The target is a bacterial HicB family protein.

Target sequence: MKDFLEYKDYLGSVHFNADDEIFYGKIECIDDLISFEGNTVNDLKTAFIEAVEDYIELCKEAGKPAEKSYKGSFNIRISPAIHKKAKRQAIMQGISLNQFIQQAVEQAVTYNARQI

Starting binder sequence: HPANADYALQNRLLLFEGPPGAARFPLQAQPPPNGRIILRGPDFDLLSNRALRRAARLVEEHLEEQRAAGRPEEELRPIEEVIAEIRSHIR

All structures and binding outcomes here come from computed predictions, and none from measurement.

Q: How does a variant with p.Leu15Tyr and p.Arg40Lys compare with the starting binder in predicted affinity? Binder strand residue Leu15 pairs its backbone with target Leu33, while loop residue Arg40 touches target Leu58 and forms a salt bridge with Glu61.

A: It falls far short, so the start remains the parent sequence. No reliable bound structure emerges, leaving the cause unclear.

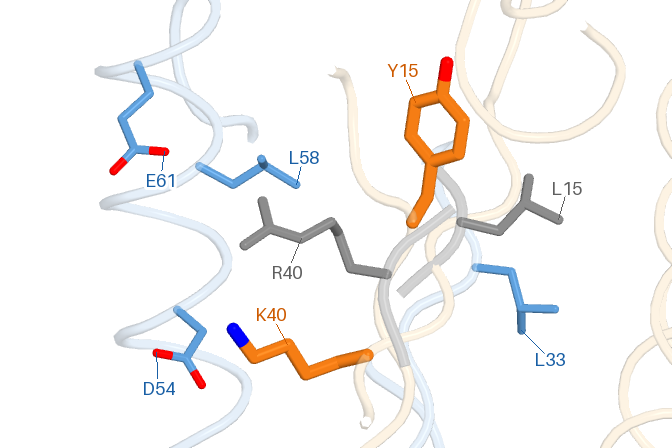
Mutations p.Leu15Tyr and p.Arg40Lys near target Leu33, Leu58 and Glu61, with old side chains gray, new ones orange and target residues blue. Each close-up shows one of several predicted models, with close polar atoms joined by dashes; the text goes by what most predictions agree on, which may be fewer bonds.

Q: Are p.Asn11Leu and p.His62Trp harmful or helpful to the modelled complex? Binder Asn11 pairs its backbone with target Glu37, and helix residue His62 rests against target Asp32 and Leu33.

A: Helpful, and this variant becomes the parent sequence. Leu11 pairs with target Ser35 instead, while binder Leu9 reaches Glu37, suggesting that the strand slides along its partner. Trp62 keeps the histidine's contacts with a broader ring. Either change could explain the gain.

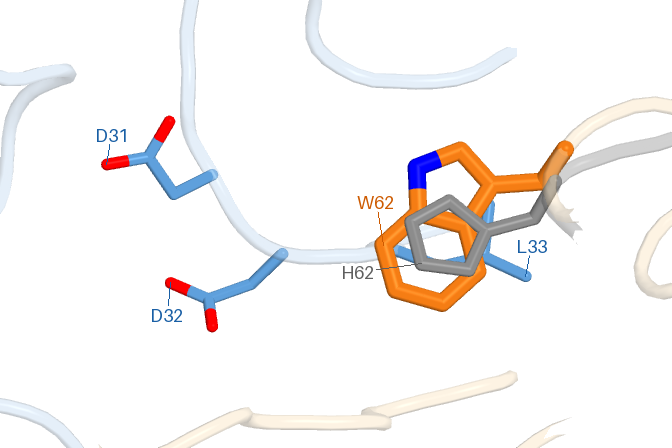
Mutation p.His62Trp beside target Asp31, Asp32 and Leu33.

Q: How would you describe the predicted impact of p.Pro26Gln and p.Leu58Arg on binding? Binder Pro26, in the second strand, has no lasting contact, and helix residue Leu58 leans on target Tyr24.

A: Positive, most likely, and both are carried forward. Arg58 keeps Tyr24 and adds a salt bridge to target Glu37, while Gln26 only grazes target Leu58. The added charge pairing plausibly helps, though it is not tested alone.

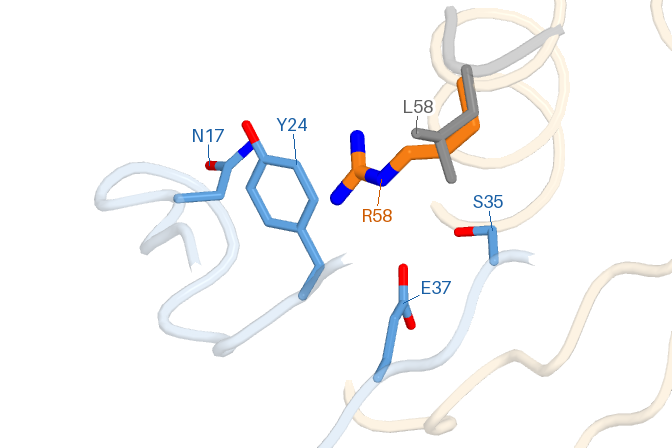
Mutation p.Leu58Arg with target Tyr24, Ser35 and Glu37.

Q: Can I order p.Arg57Met with p.Glu65Gln without worrying about losing predicted binding? These binder helix residues form salt bridges with target Asp20 and Lys26, respectively.

A: No, binding likely drops sharply, and the parent sequence stays. The binder docks differently, with Met57 out of contact and Gln65 hydrogen-bonded to Lys26. Removing both charges may loosen the helix's hold.

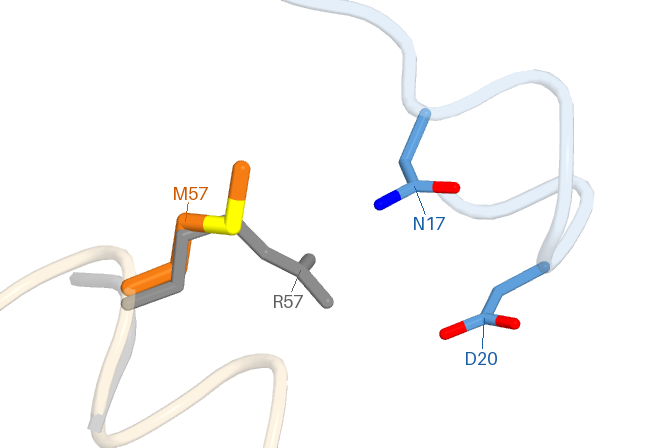
Mutation p.Arg57Met near target Asn17 and Asp20.

Q: How does a variant with p.Arg24Leu and p.Arg54His compare with the parent sequence in predicted affinity? Binder Arg24 brushes target Leu58 and Ala62; helix residue Arg54 touches target Asp20 and Ile22 and forms a salt bridge with Glu37.

A: It falls far short. Leu24 loses contact, and His54 hydrogen-bonds to Asp20 but leaves Glu37, as does binder Leu9. Shorter, mostly uncharged histidine probably suits this acidic patch less well.

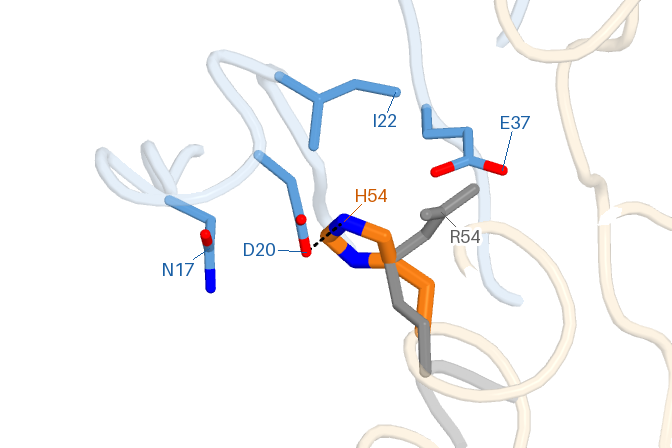
Mutation p.Arg54His among target Asn17, Asp20, Ile22 and Glu37.

Q: Are p.Leu9Ala and p.Leu11Val harmful or helpful to the modelled complex? These binder leucines lie against target Glu37 and Ser35, respectively, and pair with their backbones.

A: Very harmful. The binder moves, Ala9 loses contact and Val11 only skims Ser35. The smaller side chains may support the strand pairing less well.

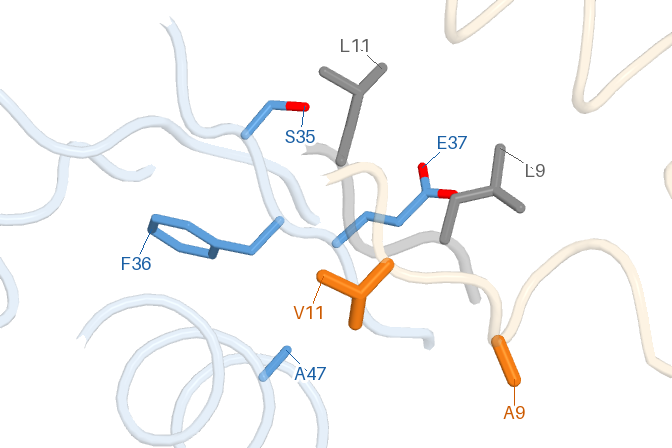
Mutations p.Leu9Ala and p.Leu11Val near target Ser35 and Glu37, with the old binder laid onto the new pose.

Q: How would you describe the predicted impact of p.Leu15Ile and p.Arg24Lys on binding? Binder Leu15 now makes backbone hydrogen bonds to target Asp32 and Lys64, and Arg24 lightly touches target Leu58 and Ala62.

A: Negative, most likely. Lys24 gains a salt bridge to target Glu50, but Ile15 ends up by Glu37 and binder Gln10 pairs with Leu33. The strand appears to be rearranged, which the new bridge does not offset.

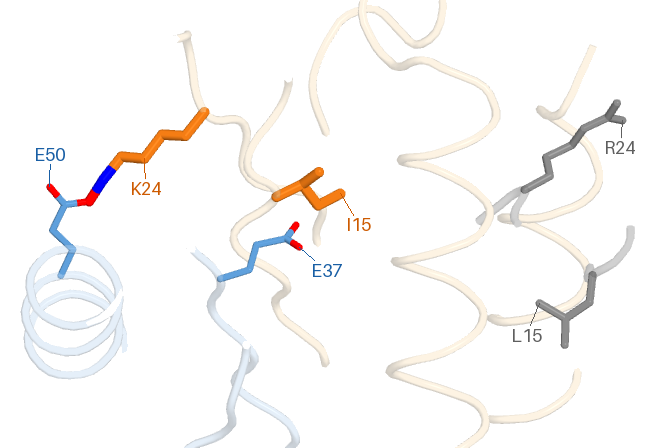
Mutations p.Leu15Ile and p.Arg24Lys near target Glu37 and Glu50, with the old binder laid onto the new pose.

Q: Can I order p.Leu9Ile with p.Leu14Glu without worrying about losing predicted binding? Binder Leu9 pairs with target Glu37, and Leu14 sits against target Asp32 and Leu58.

A: No, binding likely drops. In a different docking arrangement, Ile9 grazes target Asp31 and Asp32, while Glu14 pairs with Ser35 but lies near Glu50. An added negative charge probably fits this acidic surface poorly.

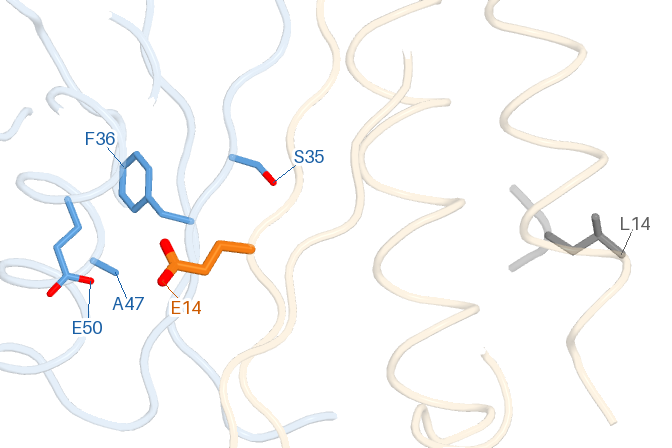
Mutation p.Leu14Glu near target Ser35 and Glu50, with the old binder laid onto the new pose.

Q: How does a variant with p.Gln10His and p.Ala69Arg compare with the parent sequence in predicted affinity? Binder Gln10 brushes target Ser35 and the helix around Glu50, while helix residue Ala69 has no lasting contact.

A: It outperforms the parent sequence and replaces it. His10 settles against target Phe36 and Glu37, hydrogen-bonding to the latter's backbone, and Arg69 forms a salt bridge with target Asp31. Both the ring and the charge may contribute.

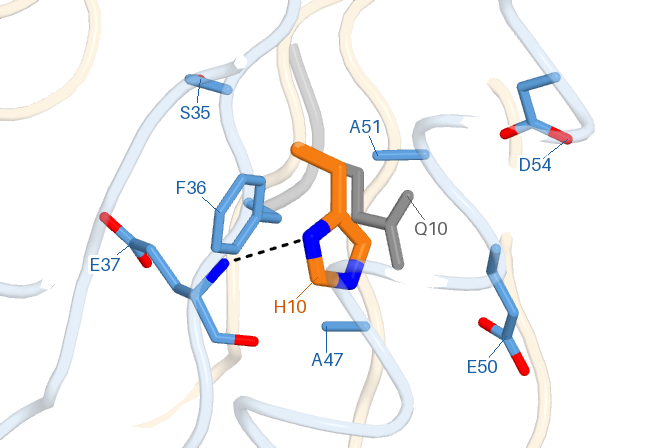
Mutation p.Gln10His with target Phe36, Glu37 and Glu50.

Q: Are p.Gln30Asn and p.Arg50Met harmful or helpful to the modelled complex? Binder Gln30 has no steady partner; helix residue Arg50 bonds to the backbone of target Asp19 and forms a salt bridge with Asp20.

A: Neither; they are roughly neutral, and the parent sequence stays. Asn30 remains out of contact and Met50 only grazes Asp20, suggesting that Arg50's bonds are dispensable.

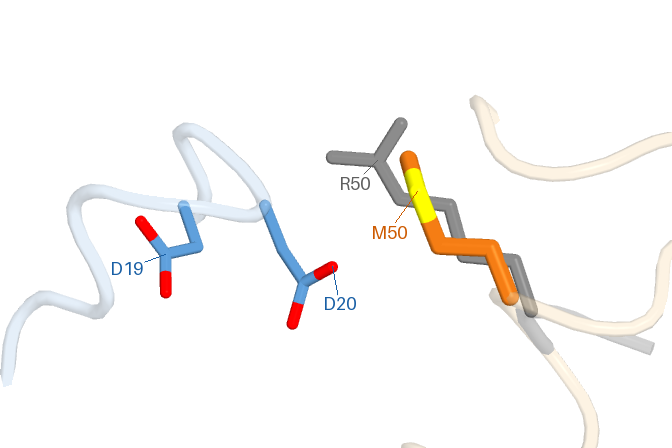
Mutation p.Arg50Met beside target Asp19 and Asp20.

Q: How would you describe the predicted impact of p.Leu15Glu and p.Arg50Lys on binding? Binder Leu15 bonds through its backbone to target Asp32 and Lys64, and Arg50 holds target Asp19 and Asp20.

A: Strongly negative, most likely. Glu15 keeps its backbone bonds, but Lys50 loses contact and binder His10 leaves Glu37. Since methionine is tolerated at position 50, suspicion falls on replacing leucine near the target's acidic loop.

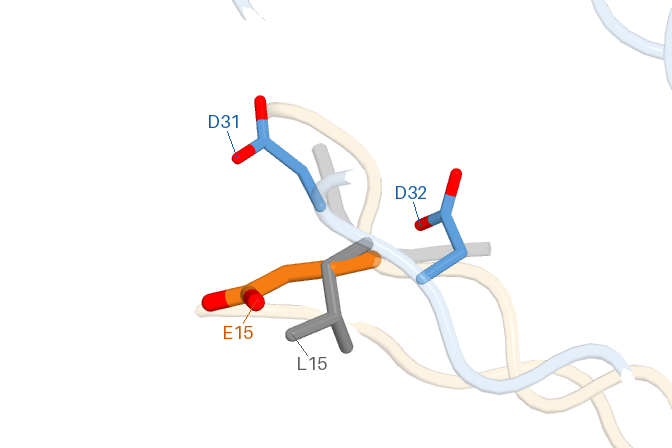
Mutation p.Leu15Glu near target Asp31 and Asp32.

Q: Can I order p.Leu15Pro with p.Trp62Phe without worrying about losing predicted binding? Binder Leu15 bonds to target Asp32 and Lys64, while Trp62 covers target Lys26, Asp31, Asp32 and Leu33.

A: No, binding likely drops steeply. Pro15 merely brushes Asp32, and Phe62 keeps only Asp32 and Leu33. Proline lacks a backbone amide hydrogen and phenylalanine covers less surface, so either could be responsible.

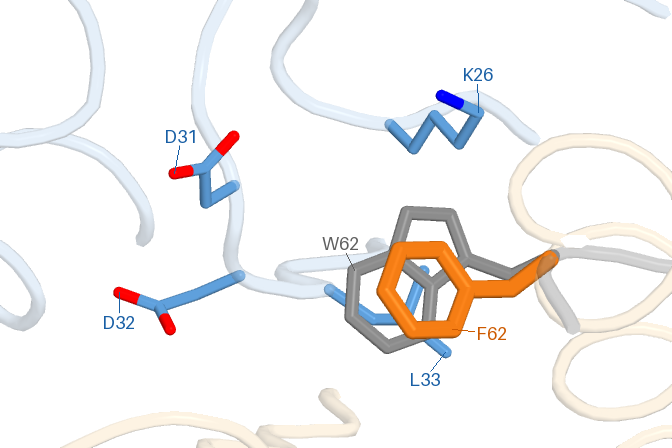
Mutation p.Trp62Phe with target Lys26, Asp31, Asp32 and Leu33.

Q: How does a variant with p.Asp6Arg and p.Arg58Phe compare with the parent sequence in predicted affinity? Binder loop residue Asp6 grazes target Asn39; Arg58 touches target Tyr24 and forms a salt bridge with Glu37.

A: It falls far short. Arg6 makes no lasting contact. Phe58 spreads over target Tyr24, Lys26, Leu33 and Ser35, but the bridge disappears and binder His10 also loses Glu37. Charge may matter more than bulk here.

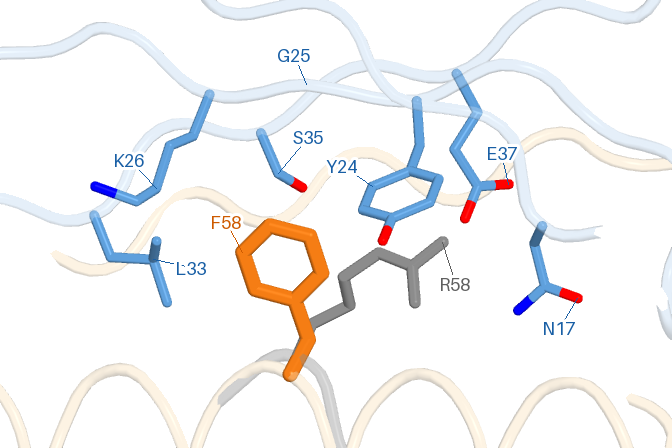
Mutation p.Arg58Phe among target Tyr24, Lys26, Leu33, Ser35 and Glu37.

Q: Are p.Arg50His and p.Val59Phe harmful or helpful to the modelled complex? Binder Arg50 engages target Asp19 and Asp20, and helix residue Val59 rests on target Leu33.

A: Very harmful. His50 skims Asp20, much as the tolerated methionine does. Phe59 still meets Leu33, but binder Trp62 loses Asp31, so the larger ring may crowd its neighbors.

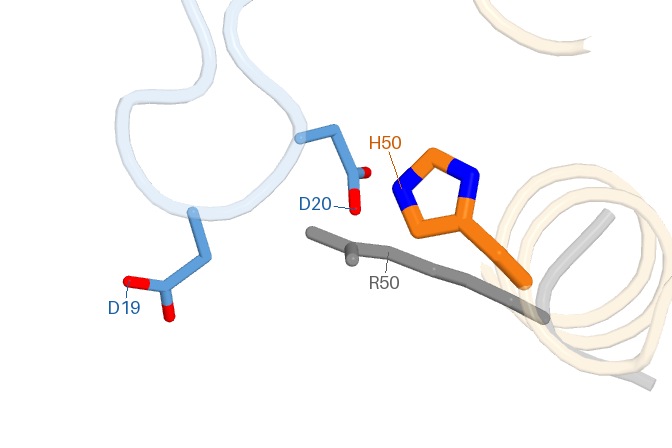
Mutation p.Arg50His beside target Asp19 and Asp20.

Q: How would you describe the predicted impact of p.Tyr7Phe and p.Leu13Met on binding? Binder loop residue Tyr7 brushes target Ile22 and Glu37, while Leu13 lies against target Leu33 and pairs with its backbone.

A: Strongly negative, most likely. Phe7 loses contact, Met13 only grazes Leu33 and Ser35, and the strand's bonds to Glu37 give way. Leucine's branched shape may seat the strand better.

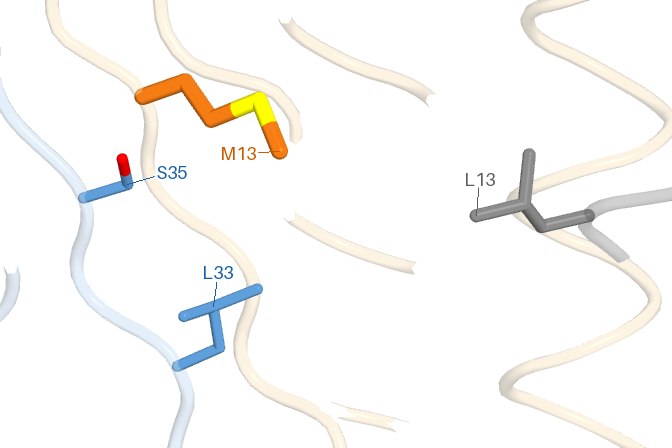
Mutation p.Leu13Met near target Leu33 and Ser35, with the old binder laid onto the new pose.

Q: Can I order p.Ala8Lys with p.Leu13His without worrying about losing predicted binding? Binder Ala8 touches target Glu37, and Leu13 pairs with target Leu33.

A: No, binding likely drops heavily. The binder docks differently, and neither new residue keeps a steady contact. This again fits a preference for leucine opposite Leu33, though Lys8 may share the blame.

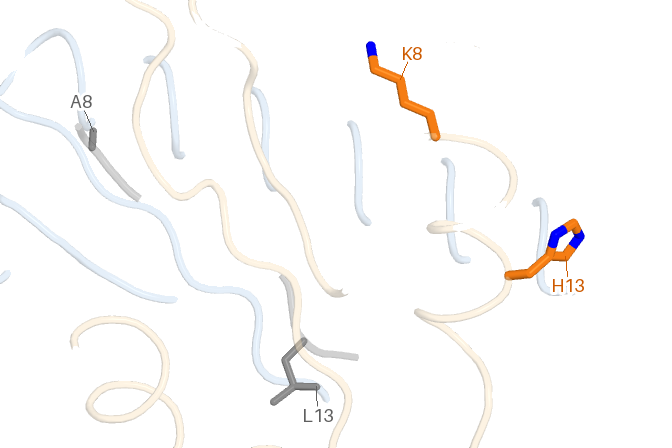
Mutations p.Ala8Lys and p.Leu13His, with the old binder laid onto the new pose and no target residue close enough to draw.

Q: How does a variant with p.Leu9Phe and p.His10Gln compare with the parent sequence in predicted affinity? Binder Leu9 and His10 hydrogen-bond to target Glu37, and His10 also touches Phe36.

A: It falls far short. Phe9 only brushes Glu37, and Gln10 touches it without the hydrogen bond or the Phe36 contact. This end of the strand seems to lose its anchoring.

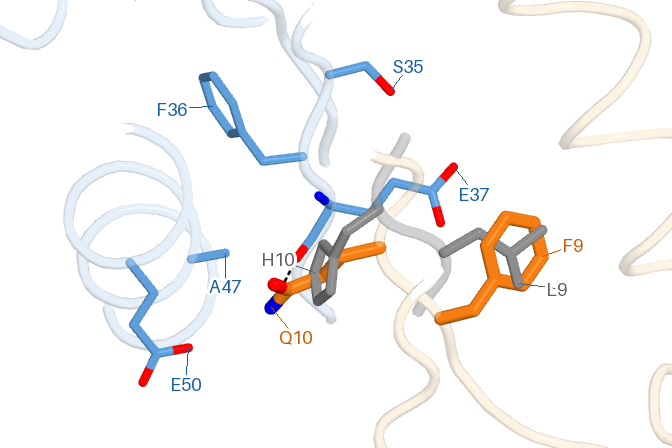
Mutations p.Leu9Phe and p.His10Gln near target Ser35, Phe36 and Glu37.

The best design carries p.Gln10His, p.Asn11Leu, p.Pro26Gln, p.Leu58Arg, p.His62Trp and p.Ala69Arg, and is predicted to bind far better than the start.

Final binder sequence: HPANADYALHLRLLLFEGPPGAARFQLQAQPPPNGRIILRGPDFDLLSNRALRRAARRVEEWLEEQRARGRPEEELRPIEEVIAEIRSHIR

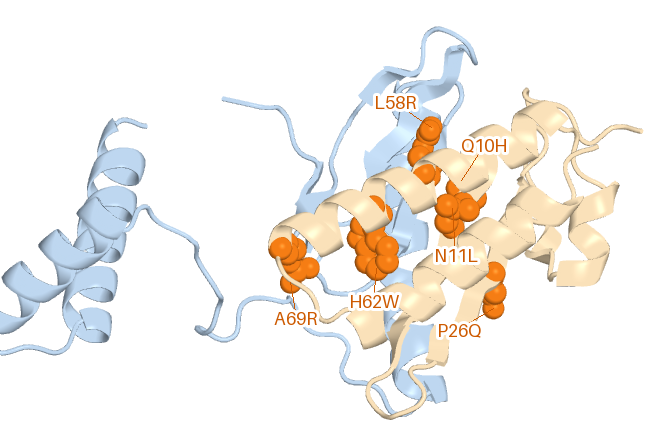
The final complex, with the target pale blue, the binder pale orange and side chains that differ from the start as orange spheres.

The predictions favor a binder strand, residues 8 to 16, running along target Leu33 to Glu37. They favor leucine at binder positions 9, 11 and 13 to 15, histidine at 10 against target Phe36, and Arg12 pairing with target Asp54. On the binder helix, they favor arginines at 54, 58 and 69 facing target Asp20, Glu37 and Asp31, glutamate at 65 facing Lys26, and compact Val59 with broad Trp62 over Leu33. Arg50 appears more negotiable.

They disfavor acidic residues at binder positions 14 and 15, bulk at 59, loss of the helix's charge pairs with Glu37 and Lys26, and even conservative replacement of the strand leucines. Because every variant combines mutations, these individual preferences remain inferences.